Designing a minibinder against the UPF0102 protein A3G24_03390

The target is A3G24_03390, a bacterial protein of the UPF0102 family, and the sequence used may represent a single domain. The binding site combines one face of a helix near the N-terminus with strands and loops mostly near the C-terminus.

Target sequence: MNRRGEAAESLAAAFLQARGLTVTERNYRCRFGEIDIVARDGATLVFVEVRRRKSDAFGGPAESITAAKRAKIIRAARHYLSRRRSAPPCRFDAVLIHGEPPRIEWIRNAFGE

Starting binder: MSLEERIFRYLLTILPDEEKARSFAAKGMELFEAQQKSGGEPLSDREMAKFIIFYLKDKIRREARQ

Co-folded model of the target and the binder:
Amino acid sequence: MNRRGEAAESLAAAFLQARGLTVTERNYRCRFGEIDIVARDGATLVFVEVRRRKSDAFGGPAESITAAKRAKIIRAARHYLSRRRSAPPCRFDAVLIHGEPPRIEWIRNAFGE
Amino acid sequence: MSLEERIFRYLLTILPDEEKARSFAAKGMELFEAQQKSGGEPLSDREMAKFIIFYLKDKIRREARQ
Repeated sequence: MNRRGEAAESLAAAFLQARGLTVTERNYRCRFGEIDIVARDGATLVFVEVRRRKSDAFGGPAESITAAKRAKIIRAARHYLSRRRSAPPCRFDAVLIHGEPPRIEWIRNAFGE
Repeated sequence: MSLEERIFRYLLTILPDEEKARSFAAKGMELFEAQQKSGGEPLSDREMAKFIIFYLKDKIRREARQ
């Protein structure tokens, strides 16, 4: 992982922890894809995609995660869940990092299956 | 006590260098101001202090591994 990607993930992890989530794993990889951050929000497992934005604007259409990327994240999450004794409730969030100094946009339930 | 001073005093507990602690506290305030002005998720002063502290501790830990 390059330094810019590592820095973005560190910012995202710190932000989520400040909001009360517990970060349980970073950079989960399997044959189907990868998940940047796995966290818990109470009993809910949260799978988080971290992205650097091209612009300083929040909420723009260019911030959409592609269908192909979403499919890989969902498959990796399904694999992650298959290794557990039970399947807790889960959701998929996105954390977008804008500009310099970096600004954080947290999108709960950014996508689903 | 101001948010910057609170962050600075905390950083002194984990960094031996006062000048470095002040530099990181100032950088933390840049993050705070940018976040408050953006349209993104608002953070309370307490949440912001936690955010900055978690980030800096992780950054320091990663740099120590080099």

The binder has 66 residues and meets the target through its second and third helices and the loop between them. Each round applies script-chosen changes to the best design so far, called the parent sequence. Changed residues always belong to the binder, and the partners they touch belong to the target. All structures and all effects on binding come from computation, not experiment.

Round 1 tests P42Q+D58E. Loop residue P42 grazes target R19, while D58, in helix 3, hydrogen bonds to S10 and forms a salt bridge with R26. The modelled interface is essentially unchanged, and the parent stays. Q42 still grazes R19, and the longer E58 only brushes S10, a loss of contacts that the outcome does not reflect.

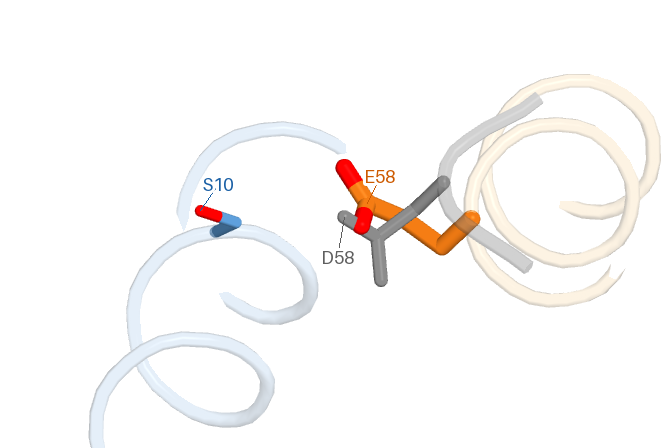
D58E near target S10, with the old binder laid onto the new pose; old side chains are gray, new ones orange and target residues blue. In every panel, a dashed line is a polar contact in that particular model; the text goes by what most predictions agree on, which may be fewer bonds.

Round 2 makes F51L+Y55F+R62K, all in helix 3. F51 rests against target L11, A14, F15 and I104, Y55 against S10 and L11, and R62 touches E6 and hydrogen bonds to S10. The combination is predicted to destabilize the complex and is discarded. No reliable pose emerges, though leucine plausibly fills the hydrophobic patch less fully than phenylalanine.

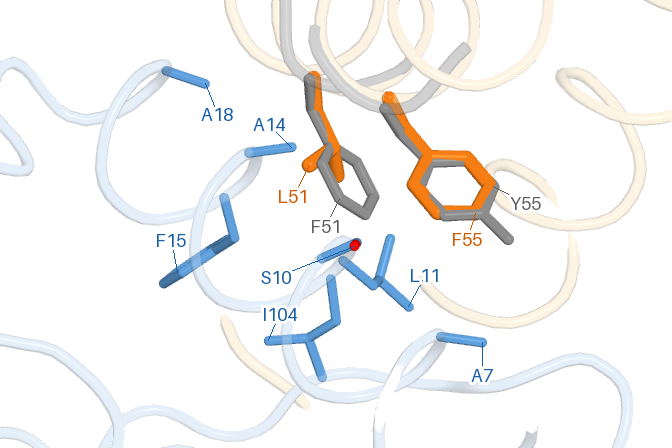
F51L and Y55F with target S10, L11, A14, F15 and I104.

In round 3, Q35L+E47M+Y55Q replaces a helix 2 hydrogen bond donor to the target's I104 backbone, a helix 3 salt-bridge partner of R19, and the ring lying on S10 and L11. The modelled interface deteriorates sharply, and the parent is retained. The pose is uncertain, but each change removes chemistry that an existing contact uses, so any could contribute.

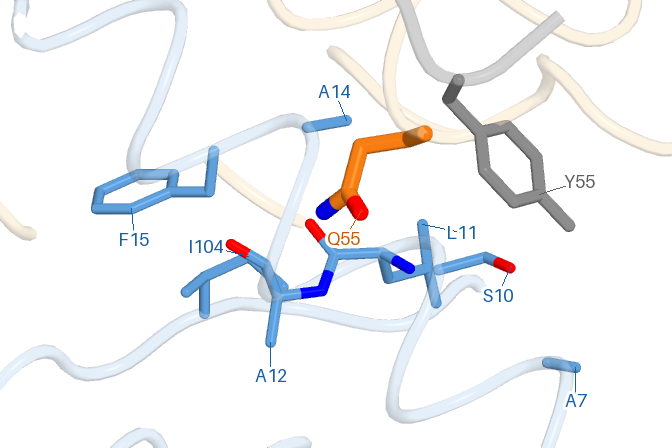
Y55Q laid onto the parent's pose, near target S10 and L11.

Round 4 introduces K27F+K50R. K27, in helix 2, has no persistent partner, and K50, in helix 3, leans on target A18. The modelled interface improves, and this variant becomes the parent. R50 keeps that packing and hydrogen bonds to the backbones of Q17 and A18. Its guanidinium group suits the carbonyls exposed at a helix end, a likely source of the gain, although F27, which makes no steady contact, may also contribute.

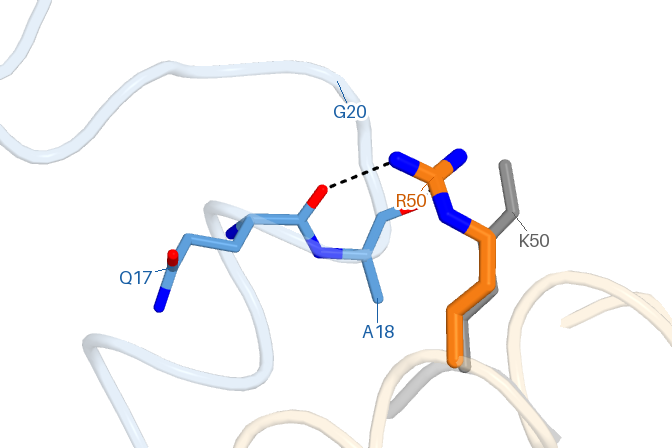
K50R with target Q17, A18 and G20.

Round 5 pairs Y55F+D58A, altering the ring on target S10 and L11 and the carboxylate that links S10 and R26. A large destabilization is predicted, so neither is kept. F55 packs as before, whereas A58 loses both partners. The missing polar bonds are the more evident explanation, but the tyrosine hydroxyl is gone too.

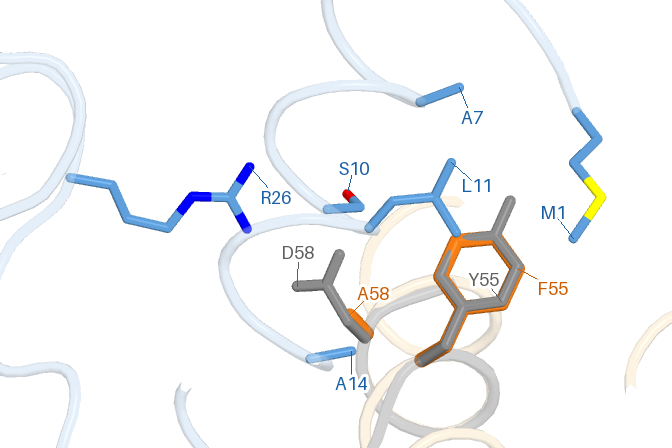
Y55F and D58A with target S10, L11 and R26.

Round 6 tries S38Y+F54Y. S38, in helix 2, touches target R103, and F54, in helix 3, covers A14, Q17 and A18. Predicted stability stays about level, and the parent is unchanged. Y54 preserves the packing, while Y38 reaches target F58 and E105 and hydrogen bonds to the latter. These added contacts bring no evident net benefit.

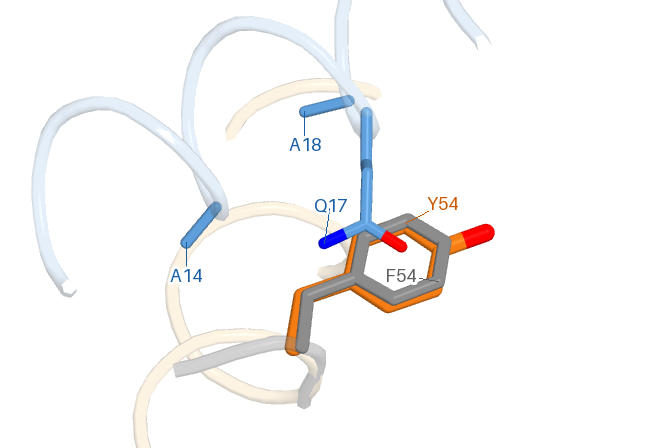
F54Y with target A14, Q17 and A18.

Round 7 applies P42Y+F51V to the proline beside target R19 and the ring on L11, A14, F15 and I104. The modelled interface deteriorates severely, and the variant is dropped. Y42 gains a backbone hydrogen bond to R19, but V51 reaches only A14 and F15. Binder F54 also loses A18, and D58 loses R26, suggesting that the smaller valine leaves helix 3 poorly seated.

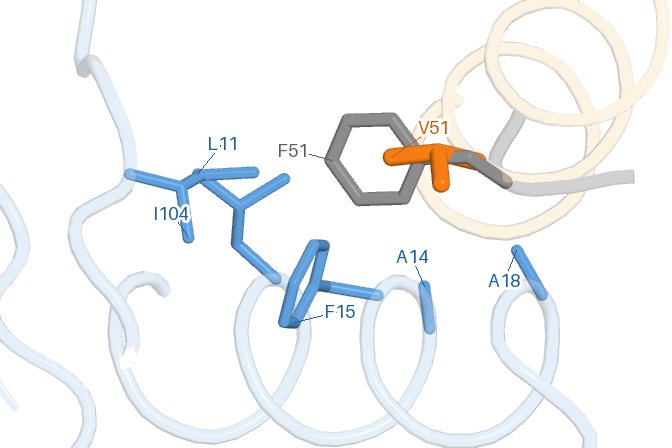
F51V with target L11, A14, F15, A18 and I104.

Round 8 examines E47Y+R62H. E47 packs against target R19 and pairs with its charge, and R62 hydrogen bonds to S10. The changes are predicted to destabilize the complex greatly and are set aside. With no dependable pose, the cause is uncertain, but tyrosine cannot form the salt bridge and histidine may be too short to reach S10.

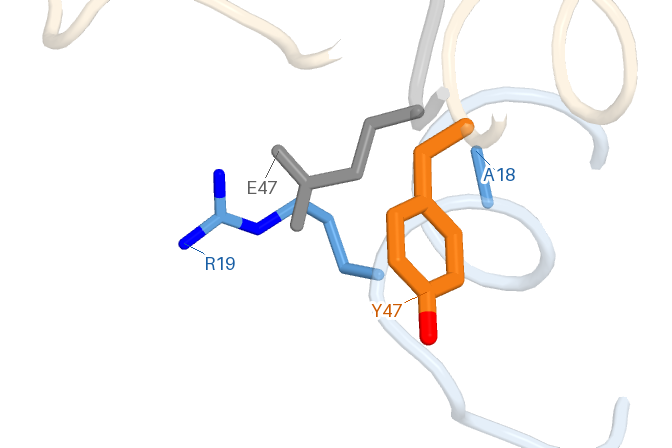
E47Y laid onto the parent's pose, beside target A18 and R19.

Round 9 changes the loop with G40I+P42A. G40 has no lasting contact, and P42 lightly touches target R19. The pair is predicted to stabilize the complex and is carried forward. I40 packs against target F58 and E105, and the A42 backbone hydrogen bonds to R19. Binder E41 gives up a salt bridge with R108 but gains packing on E105 and W106. The loop probably fits more closely, through either change or both.

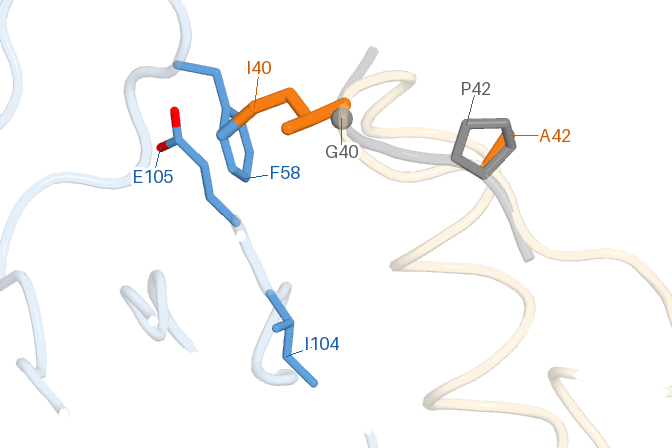
G40I and P42A with target F58, I104 and E105.

Round 10 places S23G+A34R+Q35N in helix 2. S23 has no regular partner, A34 touches target P101 and R103, and Q35 packs against I104 and bonds to its backbone. The modelled interface deteriorates markedly, leaving the parent in place. No trustworthy pose is found. Glycine may weaken the helix, arginine adds bulk and asparagine shortens the reach, but these effects cannot be separated here.

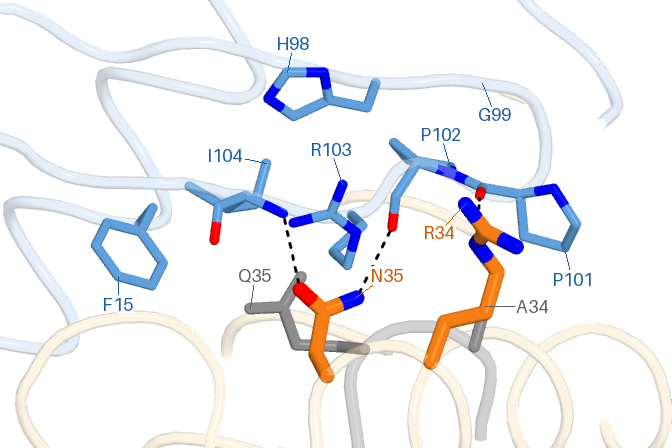
A34R and Q35N with target P101, P102, R103 and I104.

Round 11 combines E41D+I53A+D58A. E41 touches target F15, E105 and W106, bonds to the W106 backbone and forms a salt bridge with R19. I53, in helix 3, has no steady partner, and D58 holds S10 and R26. Destabilization is predicted, and the changes are rejected. D41 keeps its polar bonds and adds a backbone bond to R19, but no longer packs on E105 or W106. A58 again loses both partners, a likely part of the cost.

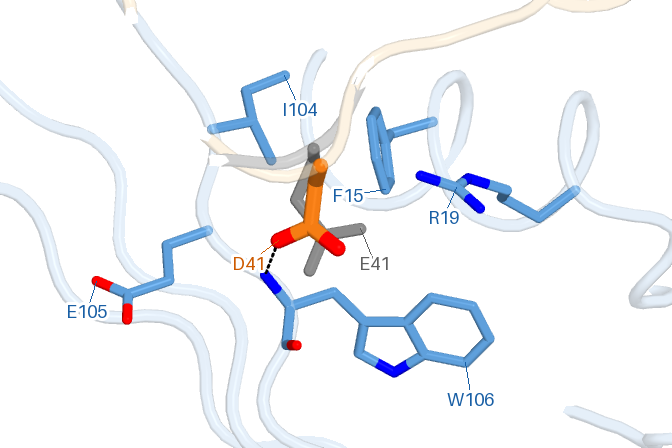
E41D with target F15, R19, E105 and W106.

Round 12 tests L31V+A34R+A49I. In helix 2, L31 touches target P102 and A34 touches P101 and R103, while A49, in helix 3, has no steady contact. The modelled interface improves, giving a new parent. R34 forms a salt bridge with target D56 and hydrogen bonds to the H98 and P101 backbones, which may outweigh its closeness to the positive R103. V31 retains P102, I49 has no partner, and binder F27 now reaches L11 and P102, although a few contacts around the loop lapse. No single change can be credited, but arginine at 34 is evidently acceptable in this setting.

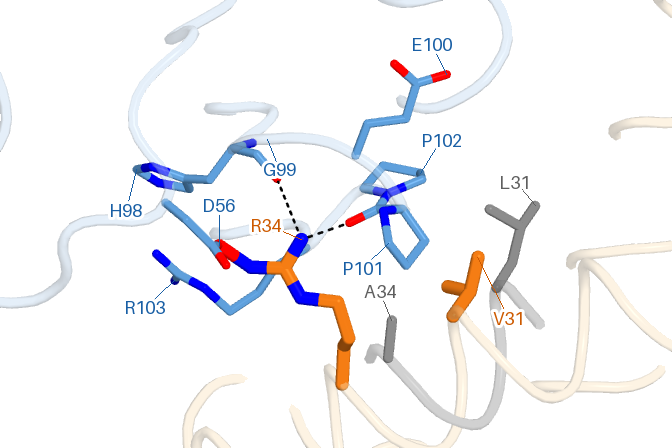
A34R and L31V with target D56, H98, P101, P102 and R103.

Round 13 makes Q35N+I60L. Q35 packs against target R103 and I104 and bonds to the I104 backbone, whereas I60, in helix 3, has no stable contact. The predicted result is a strong destabilization, and the parent stands. N35 bonds to both the P102 and I104 backbones but loses the I104 packing, and binder R34 loses its bond to H98. L60 remains without a partner. The shorter amide may satisfy its bonds at the expense of the surrounding fit.

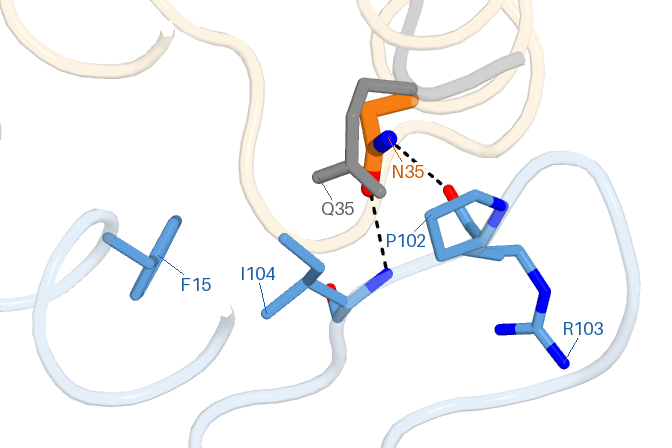
Q35N with target P102, R103 and I104.

In round 14, E30Y+E41Q alters a helix 2 residue resting on target P101 and the loop glutamate that touches F15 and W106 and pairs with R19. The modelled interface deteriorates, so the pair is not adopted. Y30 still touches P101. Q41 bonds to R19 and the W106 backbone and packs on E105 and W106, but loses F15 and, being neutral, the salt bridge. Binder F27 also loses its packing, and R34 its H98 bond, so charge may be only part of the explanation.

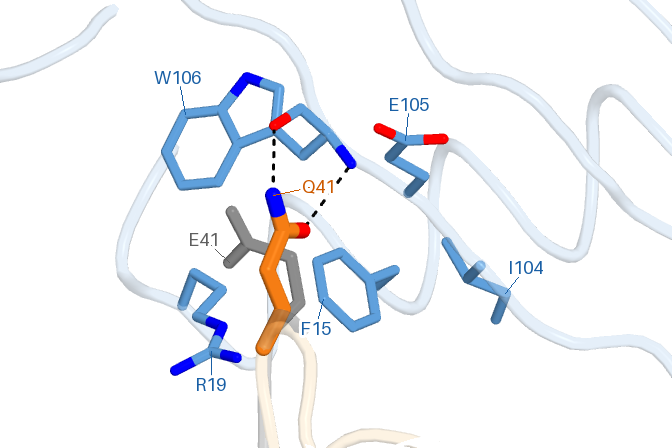
E41Q with target F15, R19, E105 and W106.

Round 15 joins Q35N+D58A, shortening the amide at target R103 and I104 and removing the carboxylate at S10 and R26. This is predicted to destabilize the complex substantially and is discarded. N35 bonds to the P102 and I104 backbones without packing, A58 has no partner, and several other contacts rearrange. Both changes recur in unfavorable variants, which implicates them, although neither has been tested alone.

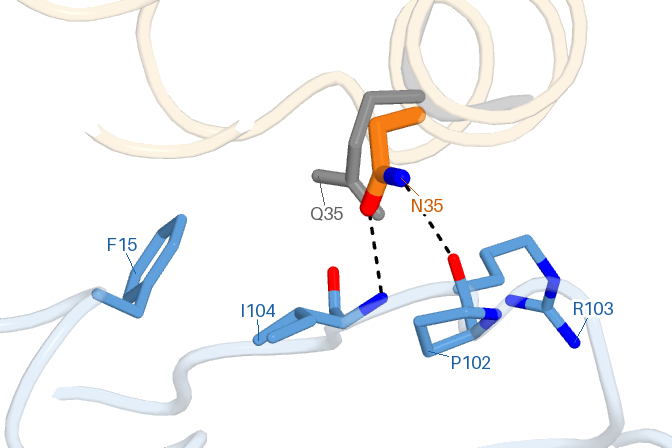
Q35N with target F15, P102, R103 and I104.

Round 16 introduces R50H+F51H+R62Q. R50 bonds to the target's Q17 and A18 backbones, F51 occupies the hydrophobic patch, and R62 bonds to S10. The modelled interface deteriorates steeply, and the parent is kept. The pose is unresolved, but both arginine replacements have less reach, and the polar histidine at 51 probably suits its nonpolar surroundings poorly.

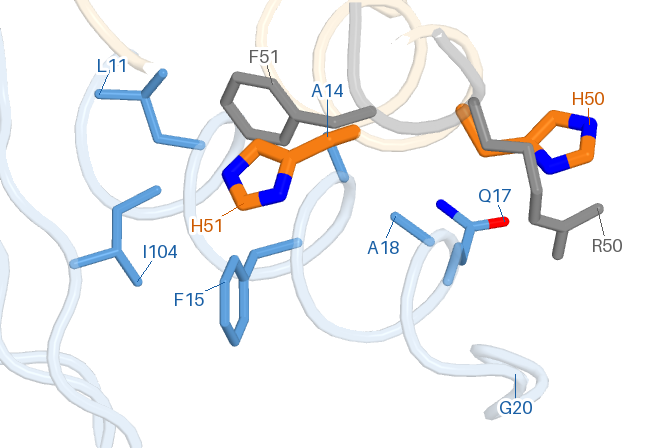
F51H and R50H laid onto the parent's pose, with target L11, F15, Q17, A18 and I104.

Round 17 tries V31A+F51R, changing the residue on target P102 and the ring on L11, A14, F15 and I104. A major destabilization is predicted, and neither change survives. No credible pose results. Burying a charge in that patch would be costly, and alanine offers P102 less surface.

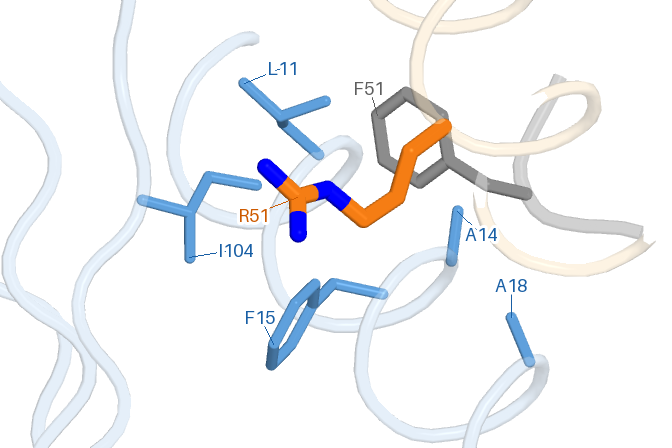
F51R with target L11, A14, F15, A18 and I104.

Round 18 tests V31I+E47Y, with V31 resting on target P102 and E47 paired with R19. The modelled interface deteriorates greatly, and the parent remains. I31 keeps its contact, but Y47 leaves R19 and merely grazes A18. Binder R50 loses its Q17 bond and A18 packing, and R34 its H98 bond. As in round 8, the missing salt bridge is a plausible cause.

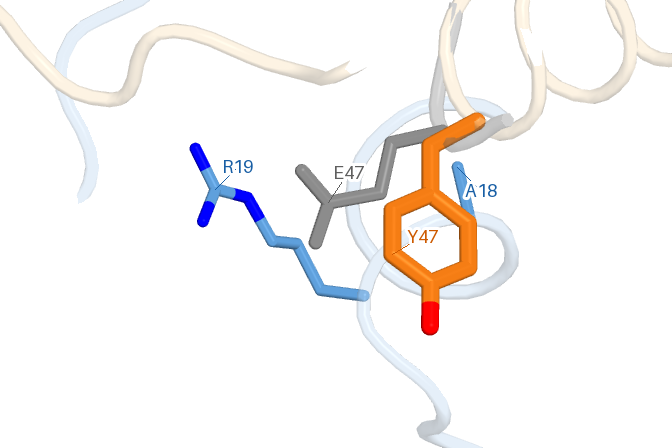
E47Y with target A18 and R19.

The best design is therefore that of round 12, carrying K27F+L31V+A34R+G40I+P42A+A49I+K50R. Its modelled interface is greatly improved over the start and is predicted with confidence.

Final binder: MSLEERIFRYLLTILPDEEKARSFAAFGMEVFERQQKSGIEALSDREMIRFIIFYLKDKIRREARQ

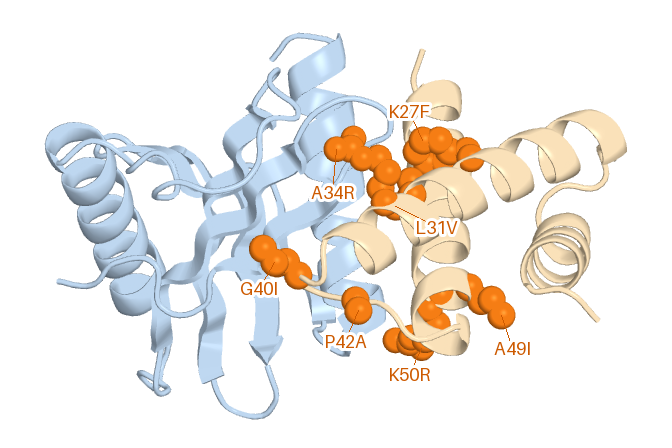
The whole final complex, with the target pale blue, the binder pale orange and side chains that differ from the start as orange spheres.

For this target, the predictions favor a hydrophobic center surrounded by well-placed polar groups, with the caveat that every change was tested in combination. Binder position 51 is best left as phenylalanine against target L11, A14, F15 and I104, flanked by aromatic rings at 54 and 55. Around it, they favor glutamates at binder 41 and 47 for target R19, aspartate at 58 for S10 and R26 (glutamate appears tolerated), and arginine at 62 for S10. Exposed target backbone is served by arginine at 50, glutamine at 35 and arginine at 34, which also reaches D56. Nonpolar residues at binder 27 and 31 cover target P102, and isoleucine at 40 with alanine at 42 suits the loop. The changes to avoid are smaller, polar or charged residues at 51, loss of the acids at 41, 47 or 58, and shortening of the glutamine at 35, even when the replacement makes more hydrogen bonds.